A patch of protein surface that mixes tryptophans and histidines with acidic, basic and amide side chains sets a binder two tasks: to cover greasy rings, and to compensate polar groups for the water they lose. The site studied here, on a bacterial ClpX-type ZB domain-containing protein, posed both to an antibody Fv. Every structure and outcome below came from computation, so each is a plausible prediction that no measurement has checked.

Target sequence: MKNSNAKESNVITQTDWRLQGQDWLREELLRYERYAPVRHGSEHDHCEFCWVPFRSREVPGTVREGYVTQDRRWICDTCYEDFKLMFEWILET

Starting Fv: VH: EVQLVQSGAEVKKPGASVKVSCKASGYISPDDDFHWVRQAPGQGLEWIGYIINRDGVTTYRRKFQGRVTMTADTSTSTVYMELSSLRSEDTAVYYCARSHPSYGVNRFDYWGQGTLVTVSS VL: DVQVTQSPSSLSASVGDRVTITCRSSQSLEDSRFPTFMSWYLHKPGKAPQLLIYENFFRASGVPDRFSGSGSGTDFTLTISSLQPEDFATYYCQQMFEGRFTFGQGTKVEIK

Structure prediction before any mutation:
């Protein structure tokens, strides 16, 4: 039986170029935060999936906020929405 | 300090395969990616593909899909690139290079010395 | 596949000259959900390539500040503000787009 009401918005195949062995991120607790670098230049933090850089100031091609794990690994809005079902992430409020 | 040391030059006949090794020394992260890049005589640099150290997942440039295989041996910190069905056009210097996406996108900061592969009849 | 057109293919210059090299992606990225990035490499005969610039703007460790990168989207520029004797080499840009990497064809910078 064909599932005609299947919505494909959050279905990402294992062949997505962003998927590169990140099973260790499954079921992580995420917080949404404005980016702040630890003590050094902002080039050290990137989305774990698409590699978009996080920066504290406006720079073309970068983002200033997103989802972060307790050990400070970052996930941008696009990749959160695309992968949240696959990775079963828990959003902390 | 990371150093990448590649295997020695190879001479092959058309239709054969070649397997080039790249041994990393110094600190290597599971998140490191290892790229292969070649330069044919008189030509520019050409990216071939990469392998992720953590789990051996590979991505190849489309023109090499089906002829290239990259593998990693984490116990020896060595990555390999095998190119099959060799043609004269595959004569080149083959480089391995390391990147770590968390430190910078497309930041190939350490390179091997290169391996000359000559394909001739 | 994305193609990257680098210009010029070669140039002659003197020590102290300002040099600019450009790279352009052949594919429109206007509607891409993901950014693209350019890096720049220096390559001399008999040596491995050397990273100069990554993520469009950032100099690699130990790279002199006479090297700078600029641009975004599809158009990127490497500038050498005052050419030094050790800078005569072939320069390559490299684009990353959706997890795949493409080098420009190179720019040979020769002494006049």
């Amino acid at each position: 039986m064909k599932n005609s009401n299947a919505k494909e918005s959050n279905v990402i195949t294992q062949t997505d170029w962003r998927l590169q062995g990140q099973d260790w991120l499954r079921e992580e607790l995420l917080r949404y935060e404005r980016y702040a670098p630890v003590r050094h230049g902002s080039e050290h933090d990137h989305c774990e999936f698409c590699w978009v850089p996080f920066r504290s100031r406006e720079v073309p091609g970068t983002v200033r906020e997103g989802y972060v794990t307790q050990d400070r690994r970052w996930i941008c809005d696009t990749c959160y929405e695309d992968f949240k079902l696959m990775f079963e992430w828990i959003l902390e409020t | 300090e990371v150093q990448l040391v590649q295997s020695g030059a190879e001479v092959k006949k058309p239709g054969a395969s070649v397997k080039v090794s790249c041994k990393a020394s110094g600190y290597i992260s599971p998140d490191d990616d290892f790229h292969w890049v070649r330069q044919a005589p008189g030509q520019g640099l050409e990216w071939i593909g990469y392998i992720i150290n953590r789990d051996g997942v590979t991505t190849y440039r489309r023109k090499f899909q089906g002829r290239v295989t990259m593998t990693a041996d984490t116990s020896t910190s060595t990555v390999y690139m095998e190119l099959s069905s060799l043609r004269s056009e595959d004569t080149a210097v083959y480089y391995c290079a390391r990147s770590h996406p968390s430190y910078g996108v497309n930041r190939f900061d350490y390179w091997g010395q290169g391996t000359l592969v000559t394909v001739s009849s | 596949d994305v193609q990257v057109t680098q210009s010029p293919s070669s140039l002659s210059a003197s020590v102290g000259d300002r040099v600019t090299i450009t790279c352009r992606s052949s594919q429109s990225l206007e509607d891409s959900r993901f950014p693209t990035f350019m890096s720049w490499y220096l390559h001399k005969p008999g040596k491995a390539p050397q990273l100069l610039i990554y993520e469009n703007f950032f100099r690699a460790s130990g790279v002199p500040d006479r090297f700078s990168g600029s641009g975004s989207g599809t158009d990127f520029t490497l500038t050498i503000s005052s050419l030094q004797p050790e800078d005569f080499a072939t320069y390559y840009c490299q684009q990353m787009f959706e997890g795949r990497f493409t080098f420009g064809q190179g720019t040979k910078v020769e002494i006049k």

HC and LC mark the antibody's heavy and light chains, each numbered sequentially, and residues without either label belong to the target. Each variant was built on and compared with the template, the best design up to that point.

The first variant changed P to K at HC position 101, in CDR-H3, where proline had rested against W51. The mutant was predicted to bind more avidly than the starting design and became the template. Lysine kept the W51 contact and made a backbone hydrogen bond to H46, although LC E55 lost its salt bridge with R55. Removing the proline ring probably freed the backbone to make that bond.

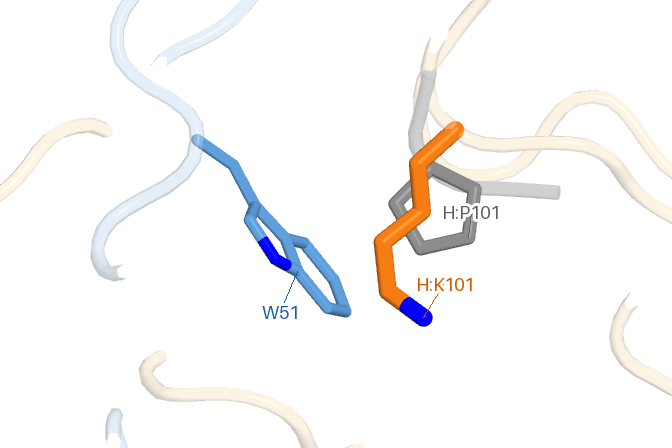
P to K at HC position 101 beside W51, with the old side chain gray, the new one orange and target residues blue. In every panel, a dashed line is a polar contact in that particular model; the description keeps to bonds found in a majority of the models.

Next came V to W at HC position 105, where valine lay against H46 and W51. Modelled binding was preserved, and the template stood. Tryptophan reached W17, Q20 and W51, but left H46, while LC M96 lost W51. The larger ring seemed merely to trade contacts.

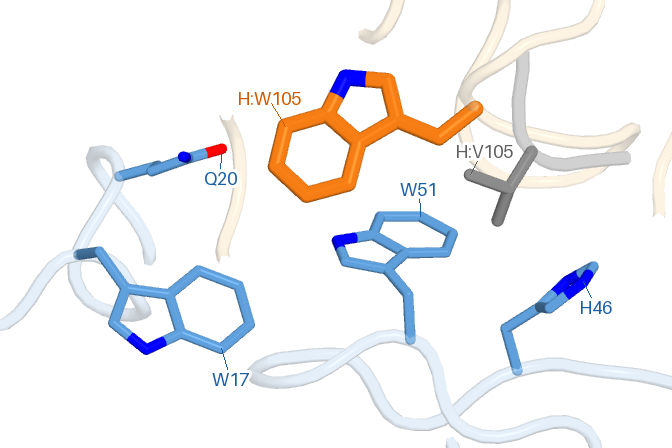
V to W at HC position 105, with W17, Q20, H46 and W51.

Two residues that touched W51 were then replaced together: K to F at HC position 101, which also bonded to H46, and M to S at LC position 96. With both in the sequence, predicted affinity was far lower, and the pair was dropped. No reliable bound arrangement emerged, so contacts could not explain the loss, nor could either replacement be singled out.

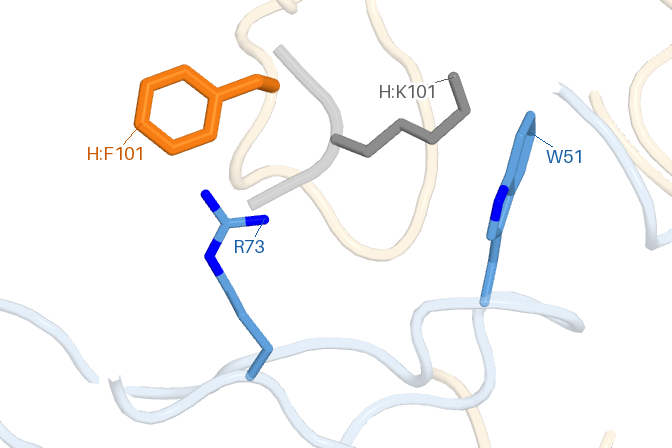
K to F at HC position 101, laid onto the template's pose, with W51 and R73.

Another variant combined S to H at HC position 102 with F to M at LC position 37. Serine had only grazed H44 and H46, while phenylalanine covered W51 and P53. Engagement was expected to stay much the same, and neither was kept. Histidine hydrogen-bonded to R73, and methionine retained both of phenylalanine's partners. Nearby, LC F57 gained V59 as LC P35 lost V52, suggesting an even exchange.

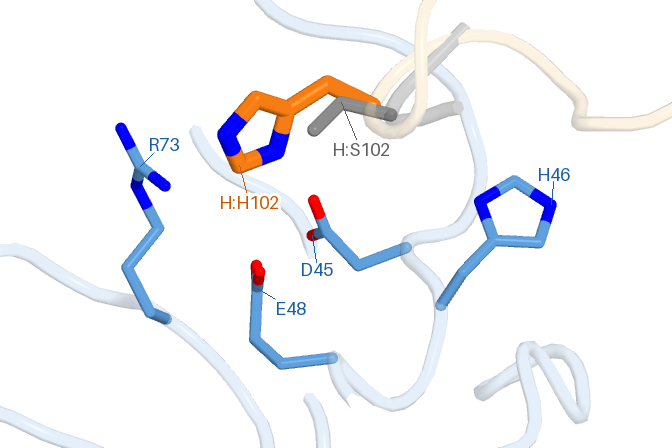
S to H at HC position 102, with D45, H46, E48 and R73.

In CDR-L3, G to S at LC position 99 added a side chain where glycine had brushed W17 and W51. Computed binding afterward was about the same, so glycine stayed. Serine met W17 and hydrogen-bonded to Q20, but such a bond may only repay the cost of shedding water.

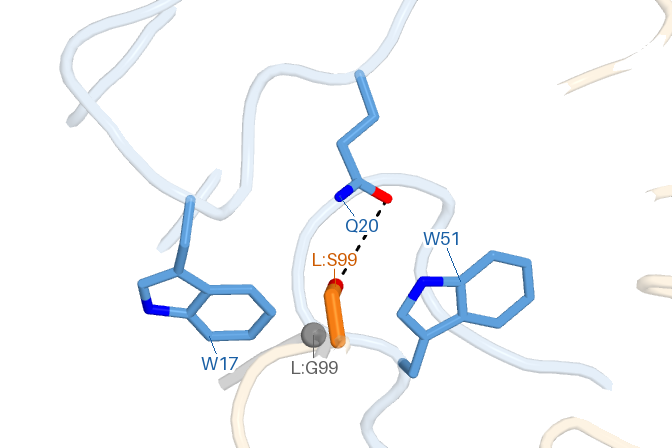
G to S at LC position 99, with W17, Q20 and W51.

S to I at HC position 102 was paired with V to Y at HC position 105. Serine had skimmed H44 and H46, and valine had pressed on H46 and W51. The mutant was predicted to bind about as well as the template, which was retained. Isoleucine made a backbone hydrogen bond to H46, while tyrosine touched only W51. Extra bulk again appeared to buy little.

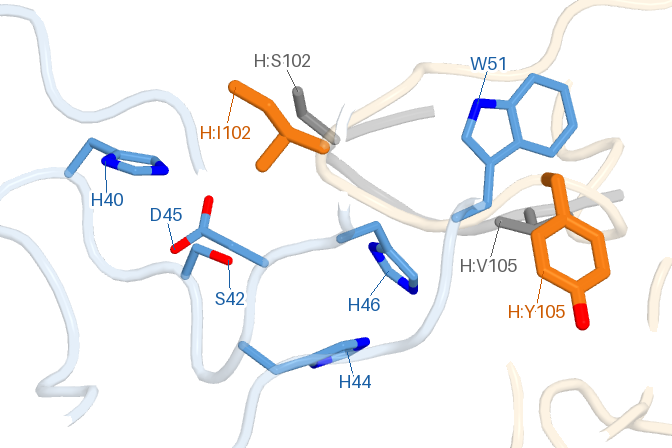
S to I at HC position 102 and V to Y at HC position 105, with H44, D45, H46 and W51.

F to D at LC position 34 altered a CDR-L1 residue nestled against W17, R18 and C50. Predicted binding was severely impaired, and phenylalanine stayed. Aspartate held only W17. Although LC R33 no longer sat near the like-charged R18, that relief probably could not offset exchanging a broad nonpolar ring for a small, strongly hydrated carboxylate.

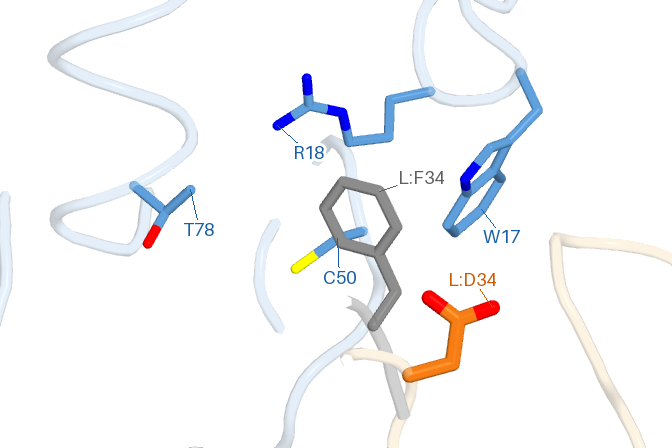
F to D at LC position 34, with W17, R18, C50 and T78.

E to D at LC position 98 shortened a side chain that leaned on W17. Once it was in place, computed affinity was lower, and the variant was set aside. Aspartate still touched W17, and LC M96 now did too, so the contacts gave no clear explanation. Perhaps glutamate's extra methylene held the charge farther from the ring.

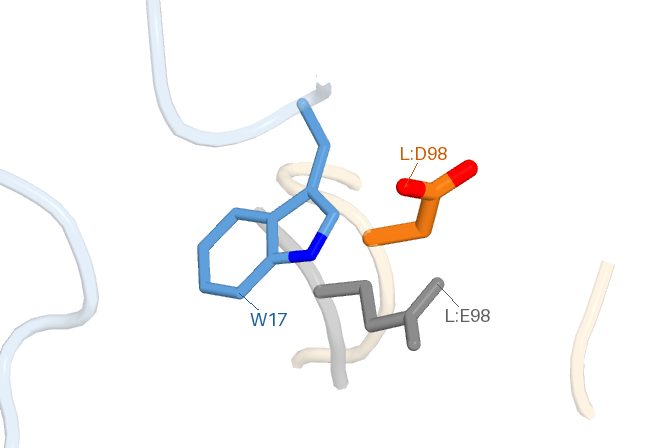
E to D at LC position 98, with W17.

In CDR-H2, D to N at HC position 55 neutralized a residue that scarcely reached G21. Engagement was predicted to be enhanced, and this became the template. Asparagine hydrogen-bonded to the backbone of Q20 and G21, though LC F58 lost contact with H44. The likely reason was that an amide can donate hydrogen bonds to backbone carbonyls, which a carboxylate cannot.

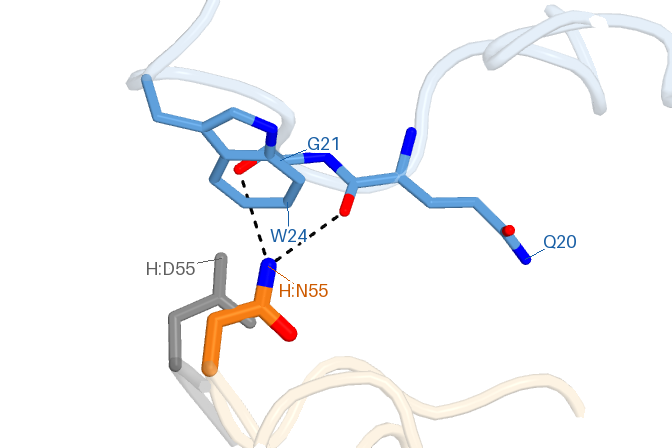
D to N at HC position 55, with Q20, G21 and W24.

R to A at HC position 54 came with F to Y at LC position 101. Arginine had lain on W24, close to the positive R73, and phenylalanine on W51. Modelled binding afterward was essentially the same, and neither was adopted. Both new residues lacked steady target contacts, and HC N55 lost its bond to G21. Reduced repulsion may have balanced these losses.

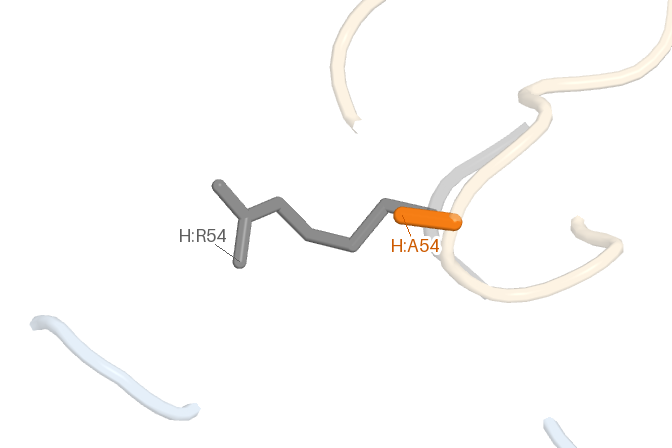
R to A at HC position 54, with the old binder laid onto the new pose and no target residue near enough to draw.

S to Q at HC position 102 was then joined to E to S at LC position 55. The HC serine had lightly touched R39, H44 and H46, whereas the LC glutamate hydrogen-bonded to both histidines. The mutant was expected to bind less avidly than the template and was discarded. Glutamine bonded to H46 and E48, and HC K101 to Q20, but LC S55 hardly reached H46. Losing glutamate's bonds was a plausible cause, though that replacement was never tested alone.

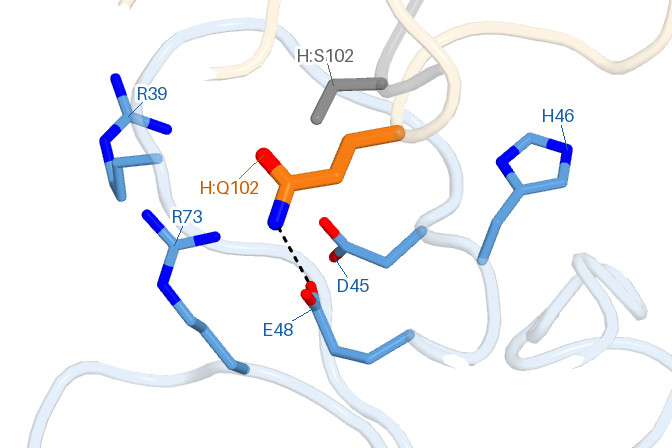
S to Q at HC position 102, with R39, D45, H46, E48 and R73.

D to Y at HC position 33 accompanied S to R at HC position 102. Aspartate had no steady partner, and serine only glanced off R39, H44 and H46. Predicted binding improved, and both entered the template. Tyrosine hydrogen-bonded to Q20 and settled against W51, which HC Y50 now also touched. Arginine made a backbone hydrogen bond to H46 despite approaching R73, while HC K101 left H46 and W51 for a salt bridge with E48, and HC V105 lost H46. Other residues at HC position 102 had bonded to H46 without a net gain, which hinted at tyrosine's importance, but the credit belonged to the pair.

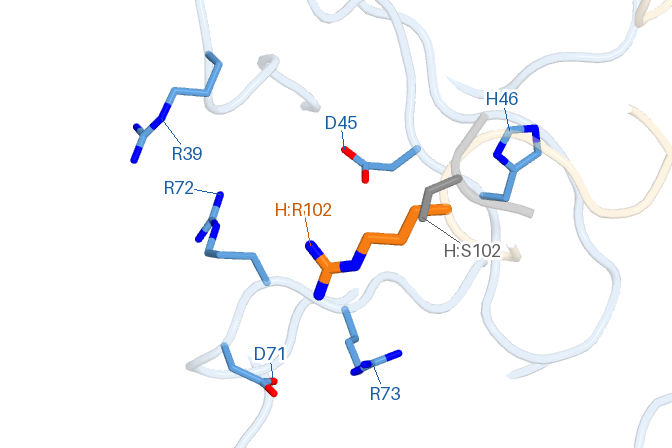
S to R at HC position 102, with R39, D45, H46, D71, R72 and R73.

K to L at HC position 101 replaced the lysine now paired with E48. With leucine in the sequence, computed affinity was practically unchanged, and lysine remained. Leucine lay against E48 and W51, and HC R102 no longer crowded R73, though LC E55 lost its bond to H44. Nonpolar contact and reduced repulsion may have made up for the salt bridge.

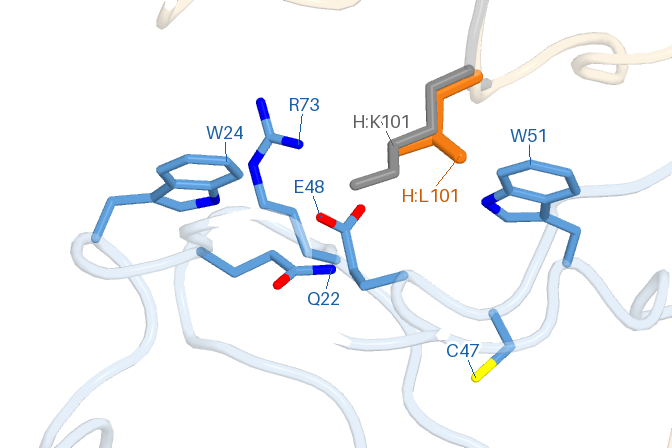
K to L at HC position 101, with W24, E48, W51 and R73.

R to D at LC position 33 reversed a charge that paired with D82 but also sat near R18. Engagement was predicted to be preserved, and the template stood. Aspartate found no lasting partner, and LC P35 took over C50 from LC F34. An attraction and a repulsion had apparently vanished together.

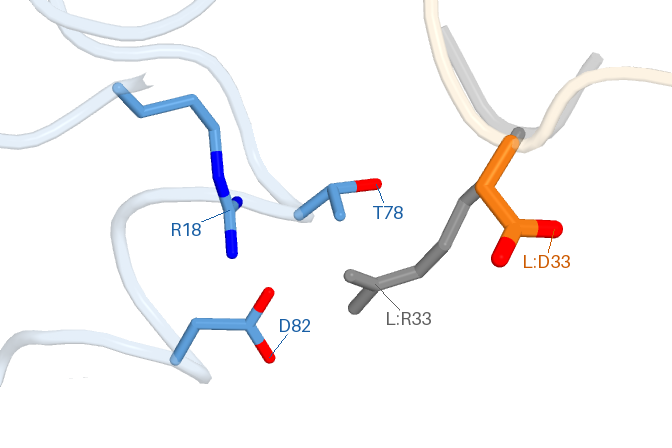
R to D at LC position 33, with R18, T78 and D82.

Y to D at LC position 54 changed a framework residue resting on H44. Modelled binding afterward was about the same, and tyrosine was kept. Aspartate made no steady contact, while HC Y103 picked up S42, suggesting that the ring's contribution was small or easily replaced.

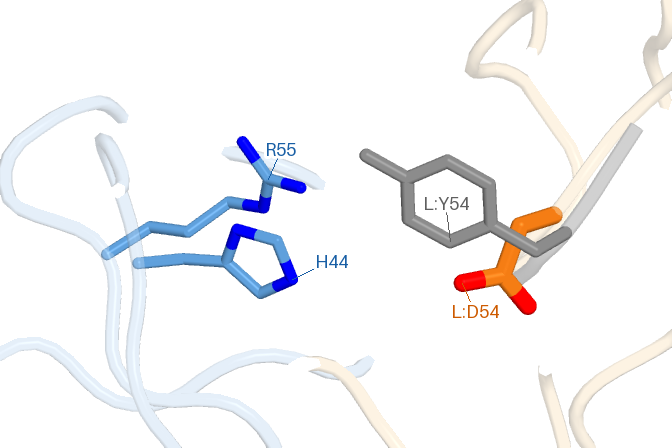
Y to D at LC position 54, with H44 and R55.

M to A at LC position 96 trimmed a side chain touching W51. The mutant was predicted to bind much as the template did and was not carried forward. Alanine lost W51, but LC F101 gained it, perhaps compensating. This tolerance cast some suspicion on phenylalanine at HC position 101 in the earlier pairing, although that variant had serine here and a different template.

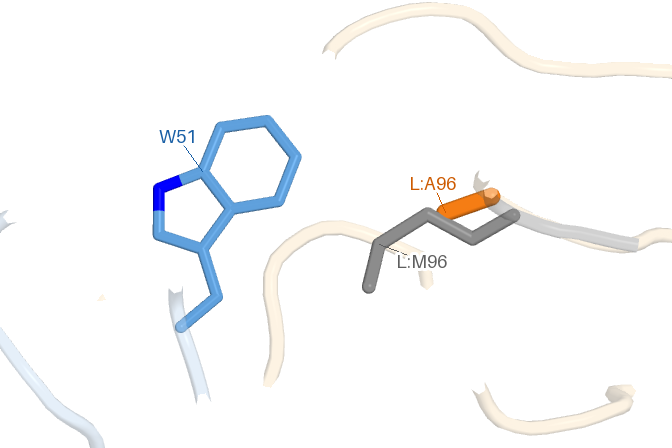
M to A at LC position 96, with W51.

The best design overall carried D to Y at position 33, D to N at position 55, P to K at position 101 and S to R at position 102, all in HC. It was predicted to bind far better than the starting Fv, with a confidently modelled interface.

Its sequence: VH: EVQLVQSGAEVKKPGASVKVSCKASGYISPDDYFHWVRQAPGQGLEWIGYIINRNGVTTYRRKFQGRVTMTADTSTSTVYMELSSLRSEDTAVYYCARSHKRYGVNRFDYWGQGTLVTVSS VL: DVQVTQSPSSLSASVGDRVTITCRSSQSLEDSRFPTFMSWYLHKPGKAPQLLIYENFFRASGVPDRFSGSGSGTDFTLTISSLQPEDFATYYCQQMFEGRFTFGQGTKVEIK

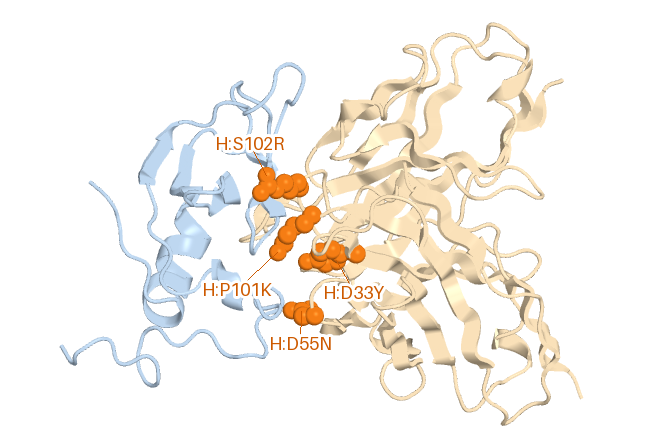
The whole final complex, with the target pale blue, the binder pale orange and side chains that differ from the start as orange spheres.

Taken together, the predictions favored aromatic cover for the target's tryptophans: LC F34 against W17 and R18, and HC Y33, introduced alongside HC R102, joining HC Y50 at W51 and Q20. Around these they favored matched polar groups, namely a neutral amide at HC position 55 for the target's backbone, probably glutamate at LC position 55 for H44 and H46, and glutamate over aspartate at LC position 98. At HC position 101, lysine outperformed proline, and leucine later served about equally. Extra bulk at HC position 105 brought no evident gain, and LC positions 33, 54, 96 and 99 each tolerated a single replacement. What the predictions warned against was aspartate at LC position 34 or 98, phenylalanine at HC position 101 combined with serine at LC position 96, and serine at LC position 55 combined with glutamine at HC position 102.